Mutations in a minibinder designed against a clostridial adenylyltransferase

The surface covered by the binder was formed by helices, strands and loops of a probable nicotinate-nucleotide adenylyltransferase from Clostridia, and it mixed aromatic, aliphatic, polar and charged side chains. The binder was a helical protein of 71 residues. All structures and binding effects described here were predicted by a model, and none was measured in an experiment.

Target sequence: MINSDKIIGIMGGTFNPIHKGHTGIARCAYEQSDIDEILFMPSGTPAYKDNSPIVSATDRCNMVKLAIKPFDYMSLSTIETDRPGNTYTADTLAQIYDSYKKIYFIIGADSLLYIQDWYHPEYICSHCHLLCANRDNNSASVLIEQKHFLADKYGAVIDFIDVPELPYSSTDIRKKVAMGLSVKEDVGEEVEEYIKSRKLYV

Starting binder sequence: SILEKMREFFGEHPEYKDAYLAIIQALGQAENYAESKDVLNYYYQYVKKEGGKEDLADFLKELVEEVEALL

Modelled complex:
Amino acid sequence: MINSDKIIGIMGGTFNPIHKGHTGIARCAYEQSDIDEILFMPSGTPAYKDNSPIVSATDRCNMVKLAIKPFDYMSLSTIETDRPGNTYTADTLAQIYDSYKKIYFIIGADSLLYIQDWYHPEYICSHCHLLCANRDNNSASVLIEQKHFLADKYGAVIDFIDVPELPYSSTDIRKKVAMGLSVKEDVGEEVEEYIKSRKLYV
Amino acid sequence: SILEKMREFFGEHPEYKDAYLAIIQALGQAENYAESKDVLNYYYQYVKKEGGKEDLADFLKELVEEVEALL
């Protein structure tokens, strides 16, 4: 069924693995906006993947599905992992723009600073509303300048969401797993069991 | 800043535009400096393995070292 009356929020990322920081940011976006549903969209992987530390798209999608299960307003989208080659946000937005009433794209501070260098930044800024998770008030003035620049240049609509301290890191989680340490507090029990059963990050 | 250095290098090297687009998009998805390092190191190793783009490989190596210093 086409969800043309829905307002969605896109939560992009590698999710290698997904953790409580990711679901925490998504929950804050949902609570602080008029989003009806959060779509978690794991990124694709480069075509030249070898013994990369990035686990398969299938494993990353399965872990996302497990992590978001407790939240009835979160769902998995495989749009980006289903596409071959490099994953560009402009192409994703072009694919789904007409399917929804409004699209929020949830990004971190670094994404906001880099977005003018992405593929077709003018298209991105005119085909979604940017929600920036502001975790570090020390960079607030730089982000406000960037917001004004993108609004002036591309007509971007940008809002900041307040997120609590979410001290989670996929890198730290992978290190803990390699050391045989529990990551249940970082990723939840079901994701930890998935990591163990698939022997990921060892 | 690393972003300013990237803009300078790739502005002087339009032949690497596809690499720039792939790297900058992946960096935008990184959640911290450790993930940014992983992205840059992945492309450094990839470019180095292919050969023939030594200036790009050297530049990416410099970025990896710079991000490492921020960790």

All mutations were in the binder. Each mutant was compared with the parent sequence, meaning the best design up to that point.

The first mutation, E31L, replaced a loop glutamate that hydrogen-bonded to target His19, His22 and the Ser170 backbone. Computed binding was about the same, and the parent sequence was kept. The binder shifted, placing the leucine against target Met11, His22 and Ile25, so nonpolar contact may have made up for the lost hydrogen bonds.

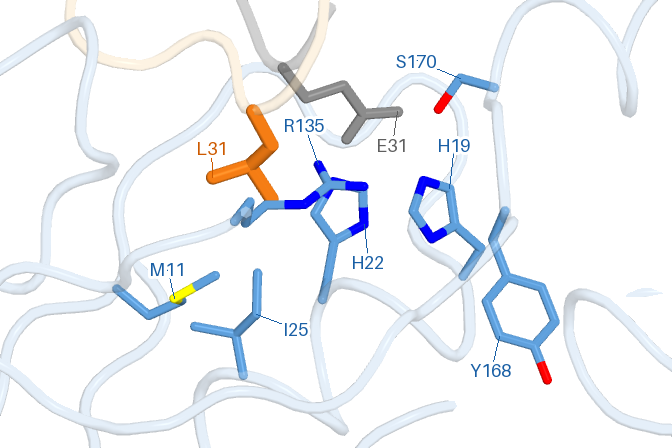
E31L is shown with the old side chain in gray, the new one in orange and target residues, including Met11, His19, His22 and Ile25, in blue. Only one of the repeated predictions is pictured each time, with dashes for its possible hydrogen bonds; the description keeps to bonds found in a majority of the models.

Y20K removed a helix 2 tyrosine that lay against target Asp117 and hydrogen-bonded to it. The mutant came out level in the prediction and was not adopted. The lysine only grazed Asp117, although attraction between their opposite charges may have offset the loss.

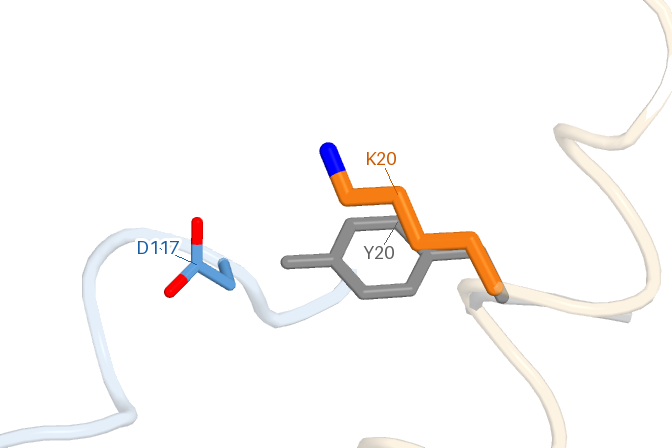
Y20K is shown with target Asp117.

In D18F, phenylalanine replaced a helix 2 aspartate that had no consistent contact with the target. Computed binding went down sharply, and the model could no longer place the binder reliably. No lost contact at this position explained the result.

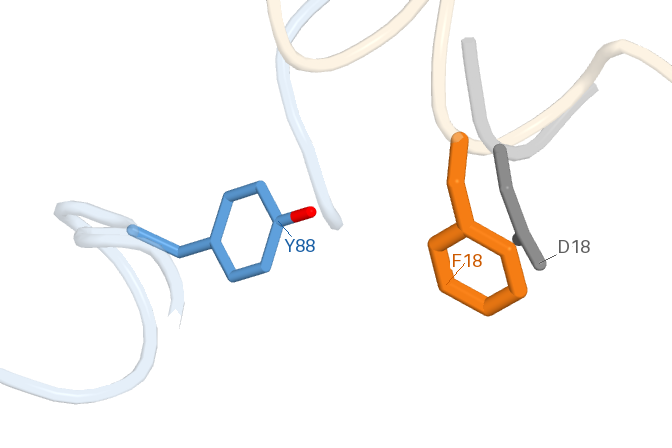
D18F is shown with target Tyr88.

Y42R changed a helix 3 tyrosine that hydrogen-bonded to the backbone of target Tyr48. The modelled interface neither improved nor deteriorated, so the tyrosine stayed. The arginine formed a salt bridge with target Asp50, apparently trading one polar contact for another of similar value.

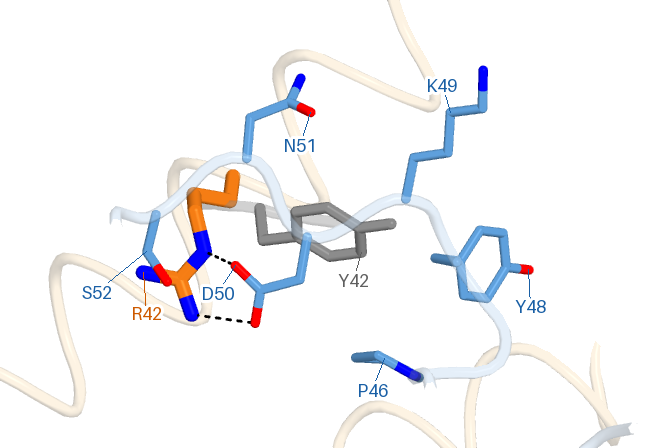
Y42R is shown beside the target loop containing Tyr48 and Asp50.

The helix 2 isoleucine changed in I24M rested against target Tyr114 and Asp117. Computed binding held steady, and the mutation was not kept. Methionine reached the same two residues, which suggested that either nonpolar side chain could fill the space.

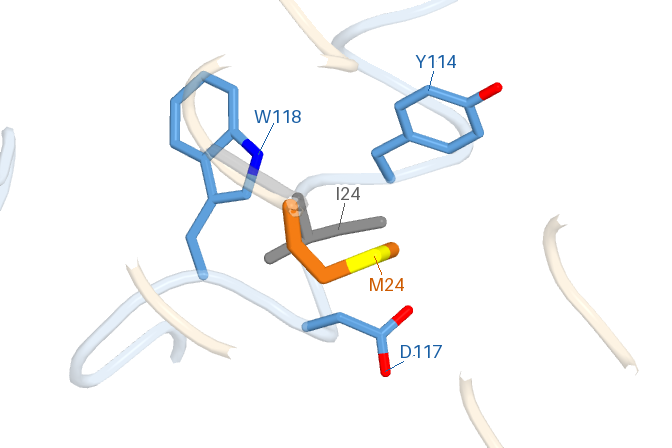
I24M is shown with target Tyr114, Asp117 and Trp118.

E31F put an aromatic ring in place of the loop glutamate bonded to target His19, His22 and Ser170. This mutant came out ahead in the prediction and became the parent sequence. The binder shifted, and the ring settled among target Met11, Ile25, Ile106, Ile107 and Gly108, while binder Glu35 took over a hydrogen bond to target His22. Leucine had made no comparable contact with the target strand carrying Ile106 and Ile107, so the larger ring probably filled this hydrophobic pocket more completely.

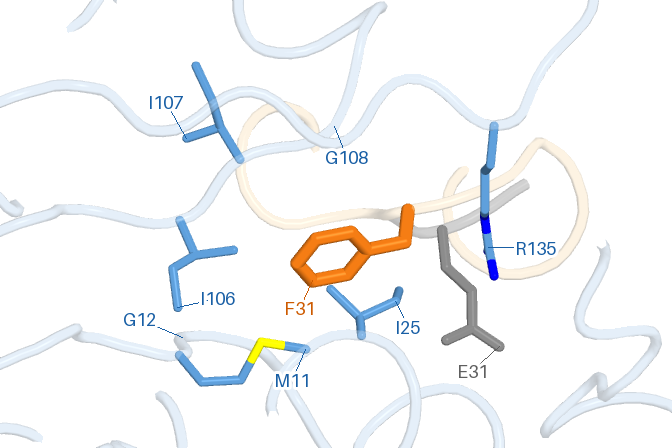
E31F is shown with target Met11, Ile25, Ile106, Ile107 and Gly108.

G28N and F31Y were made together, at a helix 2 glycine whose backbone bonded to target Ser111 and at the phenylalanine in the pocket. By the model, the mutant was far less likely to bind. Binder Asn28 kept the backbone bond and met target Trp118, while Tyr31 stayed in the pocket and bonded to the backbone of target Gly12. Several packing contacts elsewhere disappeared. Crowding at position 28 or the cost of burying a hydroxyl could have been responsible, but the two were not separated.

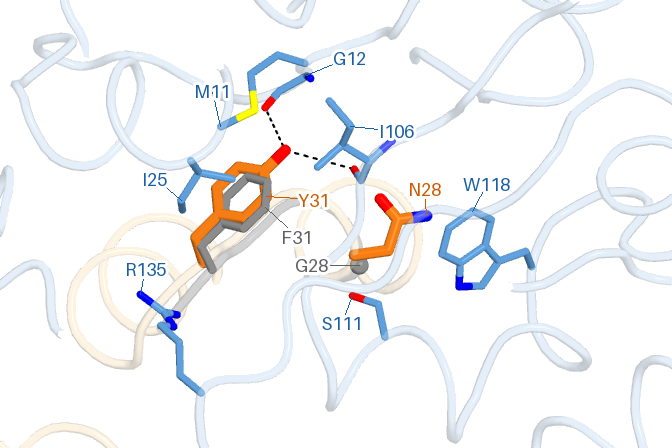
G28N and F31Y are shown with target Met11, Gly12, Ile25, Ser111 and Trp118.

Y33F took the hydroxyl from a helix 3 tyrosine that only brushed target Asp110. The prediction was essentially unchanged, and the parent sequence stood. The phenylalanine made only glancing contact with target Arg135, consistent with a peripheral position.

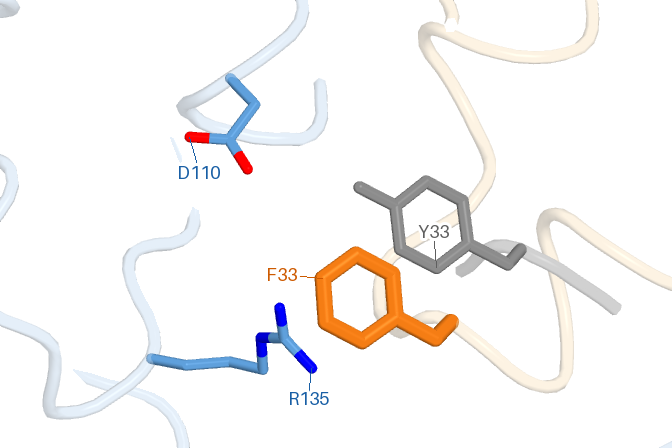
Y33F is shown with target Asp110 and Arg135.

Y20F made the same substitution at the binder tyrosine bonded to target Asp117. Computed binding went down. The ring still lay against Asp117 but could not hydrogen-bond to it. Because lysine had been tolerated in the earlier parent sequence, this carboxylate seemed to prefer a hydrogen-bond donor or positive charge to a bare ring.

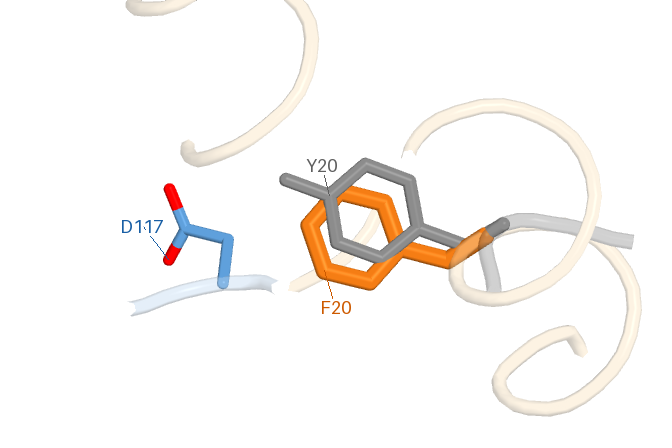
Y20F is shown with target Asp117.

R7S shortened a helix 1 arginine that formed a salt bridge with the same target aspartate. The modelled interface deteriorated. Serine scarcely reached target Tyr114 and Asp117, and binder Ile24 and Leu27 lost their packing against Tyr114. Loss of the charge pair was the most likely cause.

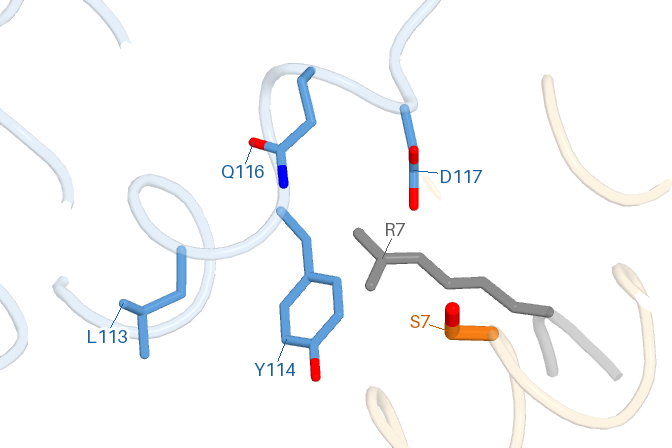
R7S is shown with target Leu113, Tyr114, Gln116 and Asp117.

I24R introduced a charge where the isoleucine now contacted target Tyr114, Asp117 and Trp118, with its backbone bonded to the tryptophan. The mutant came out behind in the prediction. Arginine made only marginal contact with all three and formed no salt bridge. Together with the tolerance of methionine, this suggested that the site needed nonpolar packing despite the nearby acid.

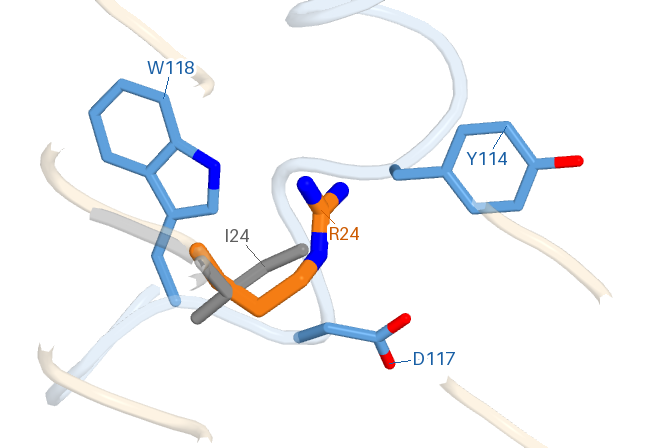
I24R is shown with target Tyr114, Asp117 and Trp118.

Q25N was combined with E50Q. Binder Gln25, in helix 2, lay against target Tyr88 and Trp118 and bonded to both the side chain and backbone of Thr89, whereas binder Glu50, in helix 3, had no regular partner on the target. The model rated the mutant less likely to bind. The asparagine kept the aromatic contacts but lost the bonds to Thr89, and position 50 remained unengaged. The shorter reach of asparagine was a plausible cause, although it was not tested alone.

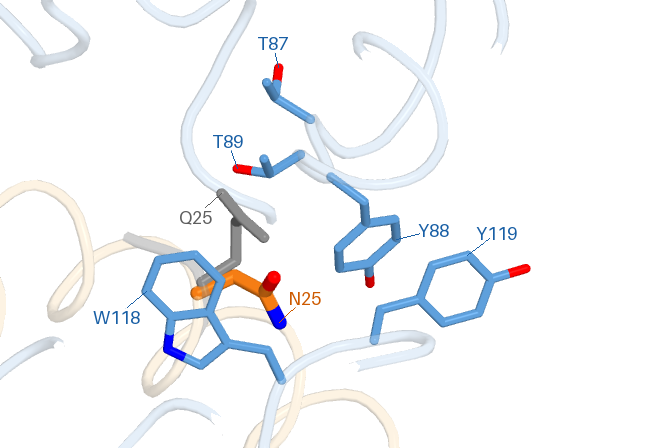
Q25N is shown with target Tyr88, Thr89 and Trp118.

Y20H and Y43S replaced two tyrosines, the first bonded to target Asp117 and the second, in helix 3, lightly touching target Thr45 and Asn86. Computed binding fell. Neither new residue held a contact with the target. The loss of the Asp117 bond echoed Y20F, but Y43S may also have contributed.

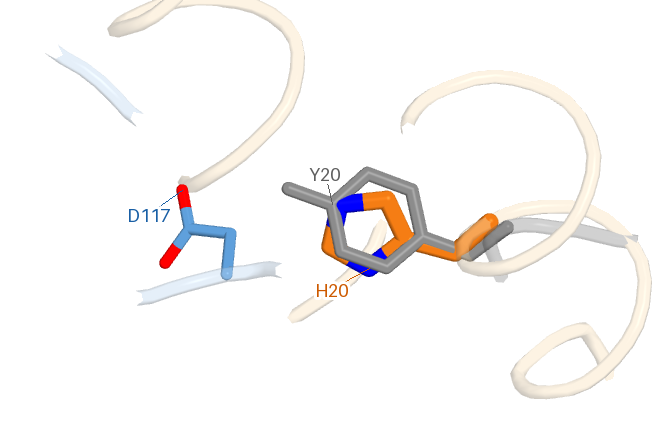
Y20H is shown with target Asp117.

S36Q and Y42Q were introduced into helix 3 of a parent sequence that still carried only E31F. Binder Ser36 had no persistent target contact, while Tyr42 lay against target Thr45, Tyr48 and Ile54 and bonded to the Pro46 backbone. The modelled interface improved, and both mutations were carried forward. Binder Gln36 packed against target Tyr114 and hydrogen-bonded to it, whereas Gln42 retained only the contact with target Ile54. The longer reach at position 36 offered a possible explanation, but neither mutation was isolated.

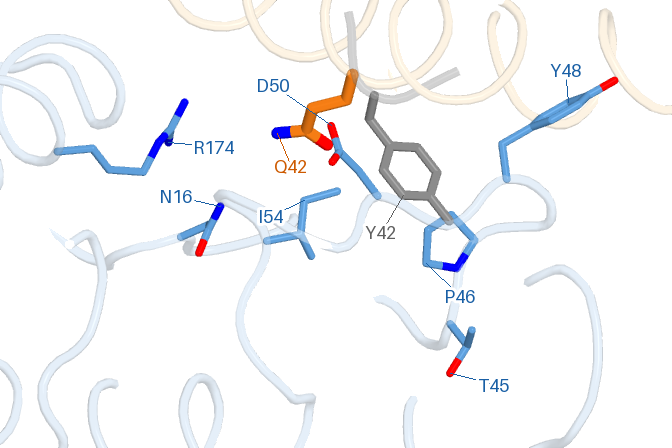
Y42Q is shown with target Thr45, Pro46, Tyr48 and Ile54.

A34D changed a helix 3 alanine that just reached target Ser169. Computed binding went up, and this mutant became the parent sequence. The aspartate hydrogen-bonded to Ser169, probably supplying a polar partner that the methyl group of alanine could not provide.

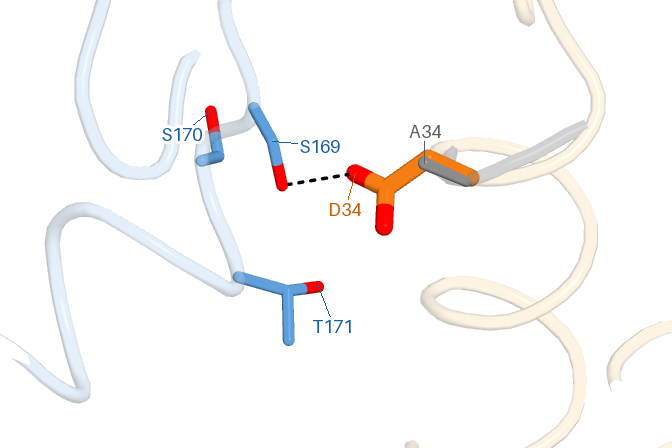
A34D is shown with target Ser169, Ser170 and Thr171.

K53M altered a loop lysine that did not consistently touch the target. The prediction hardly moved, and the lysine was retained. Methionine was equally unengaged, as expected for a position outside the interface.

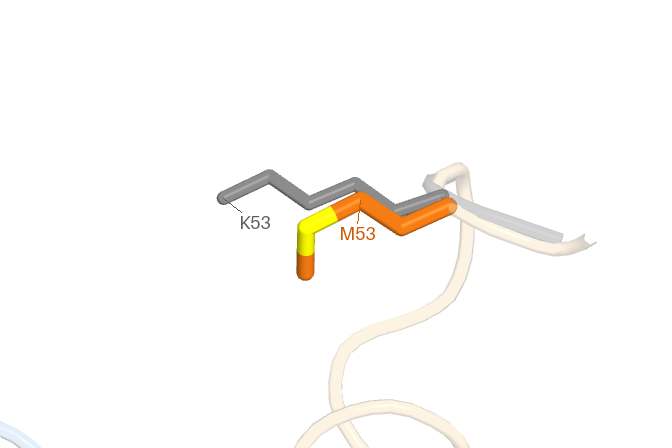
K53M is shown with no target residue near enough to be drawn.

The best design overall carried E31F, A34D, S36Q and Y42Q, and it came out far ahead of the starting design in the prediction, with a confidently modelled interface.

Final binder sequence: SILEKMREFFGEHPEYKDAYLAIIQALGQAFNYDEQKDVLNQYYQYVKKEGGKEDLADFLKELVEEVEALL

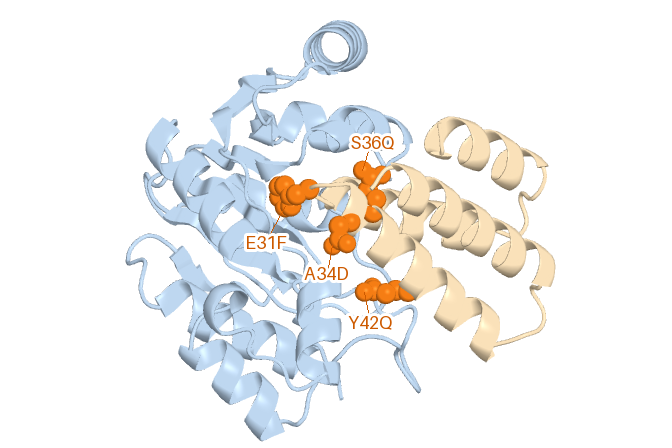
The final complex is shown with the target in pale blue, the binder in pale orange and the side chains that differ from the start as orange spheres.

Taken together, the predictions favored a binder with phenylalanine at position 31, filling the target pocket lined by Met11, Ile25, Ile106 and Ile107, and a nonpolar residue at position 24 against target Tyr114 and Trp118. Around these, they favored polar side chains long enough to reach their partners: binder Arg7 and Tyr20 for target Asp117, and binder Asp34 for target Ser169. Support for binder Gln25 at target Thr89, and for binder Gln36 at target Tyr114 alongside Gln42, came only from double mutants. Binder positions 33, 42 and 53 tolerated the substitutions tried.

The changes to avoid, by the model, were arginine at binder position 24, serine at position 7, a ring without its hydroxyl at position 20, and asparagine at position 28 combined with tyrosine at position 31. Phenylalanine at position 18 was also strongly disfavored, which showed that a residue without steady target contacts was not always free to change.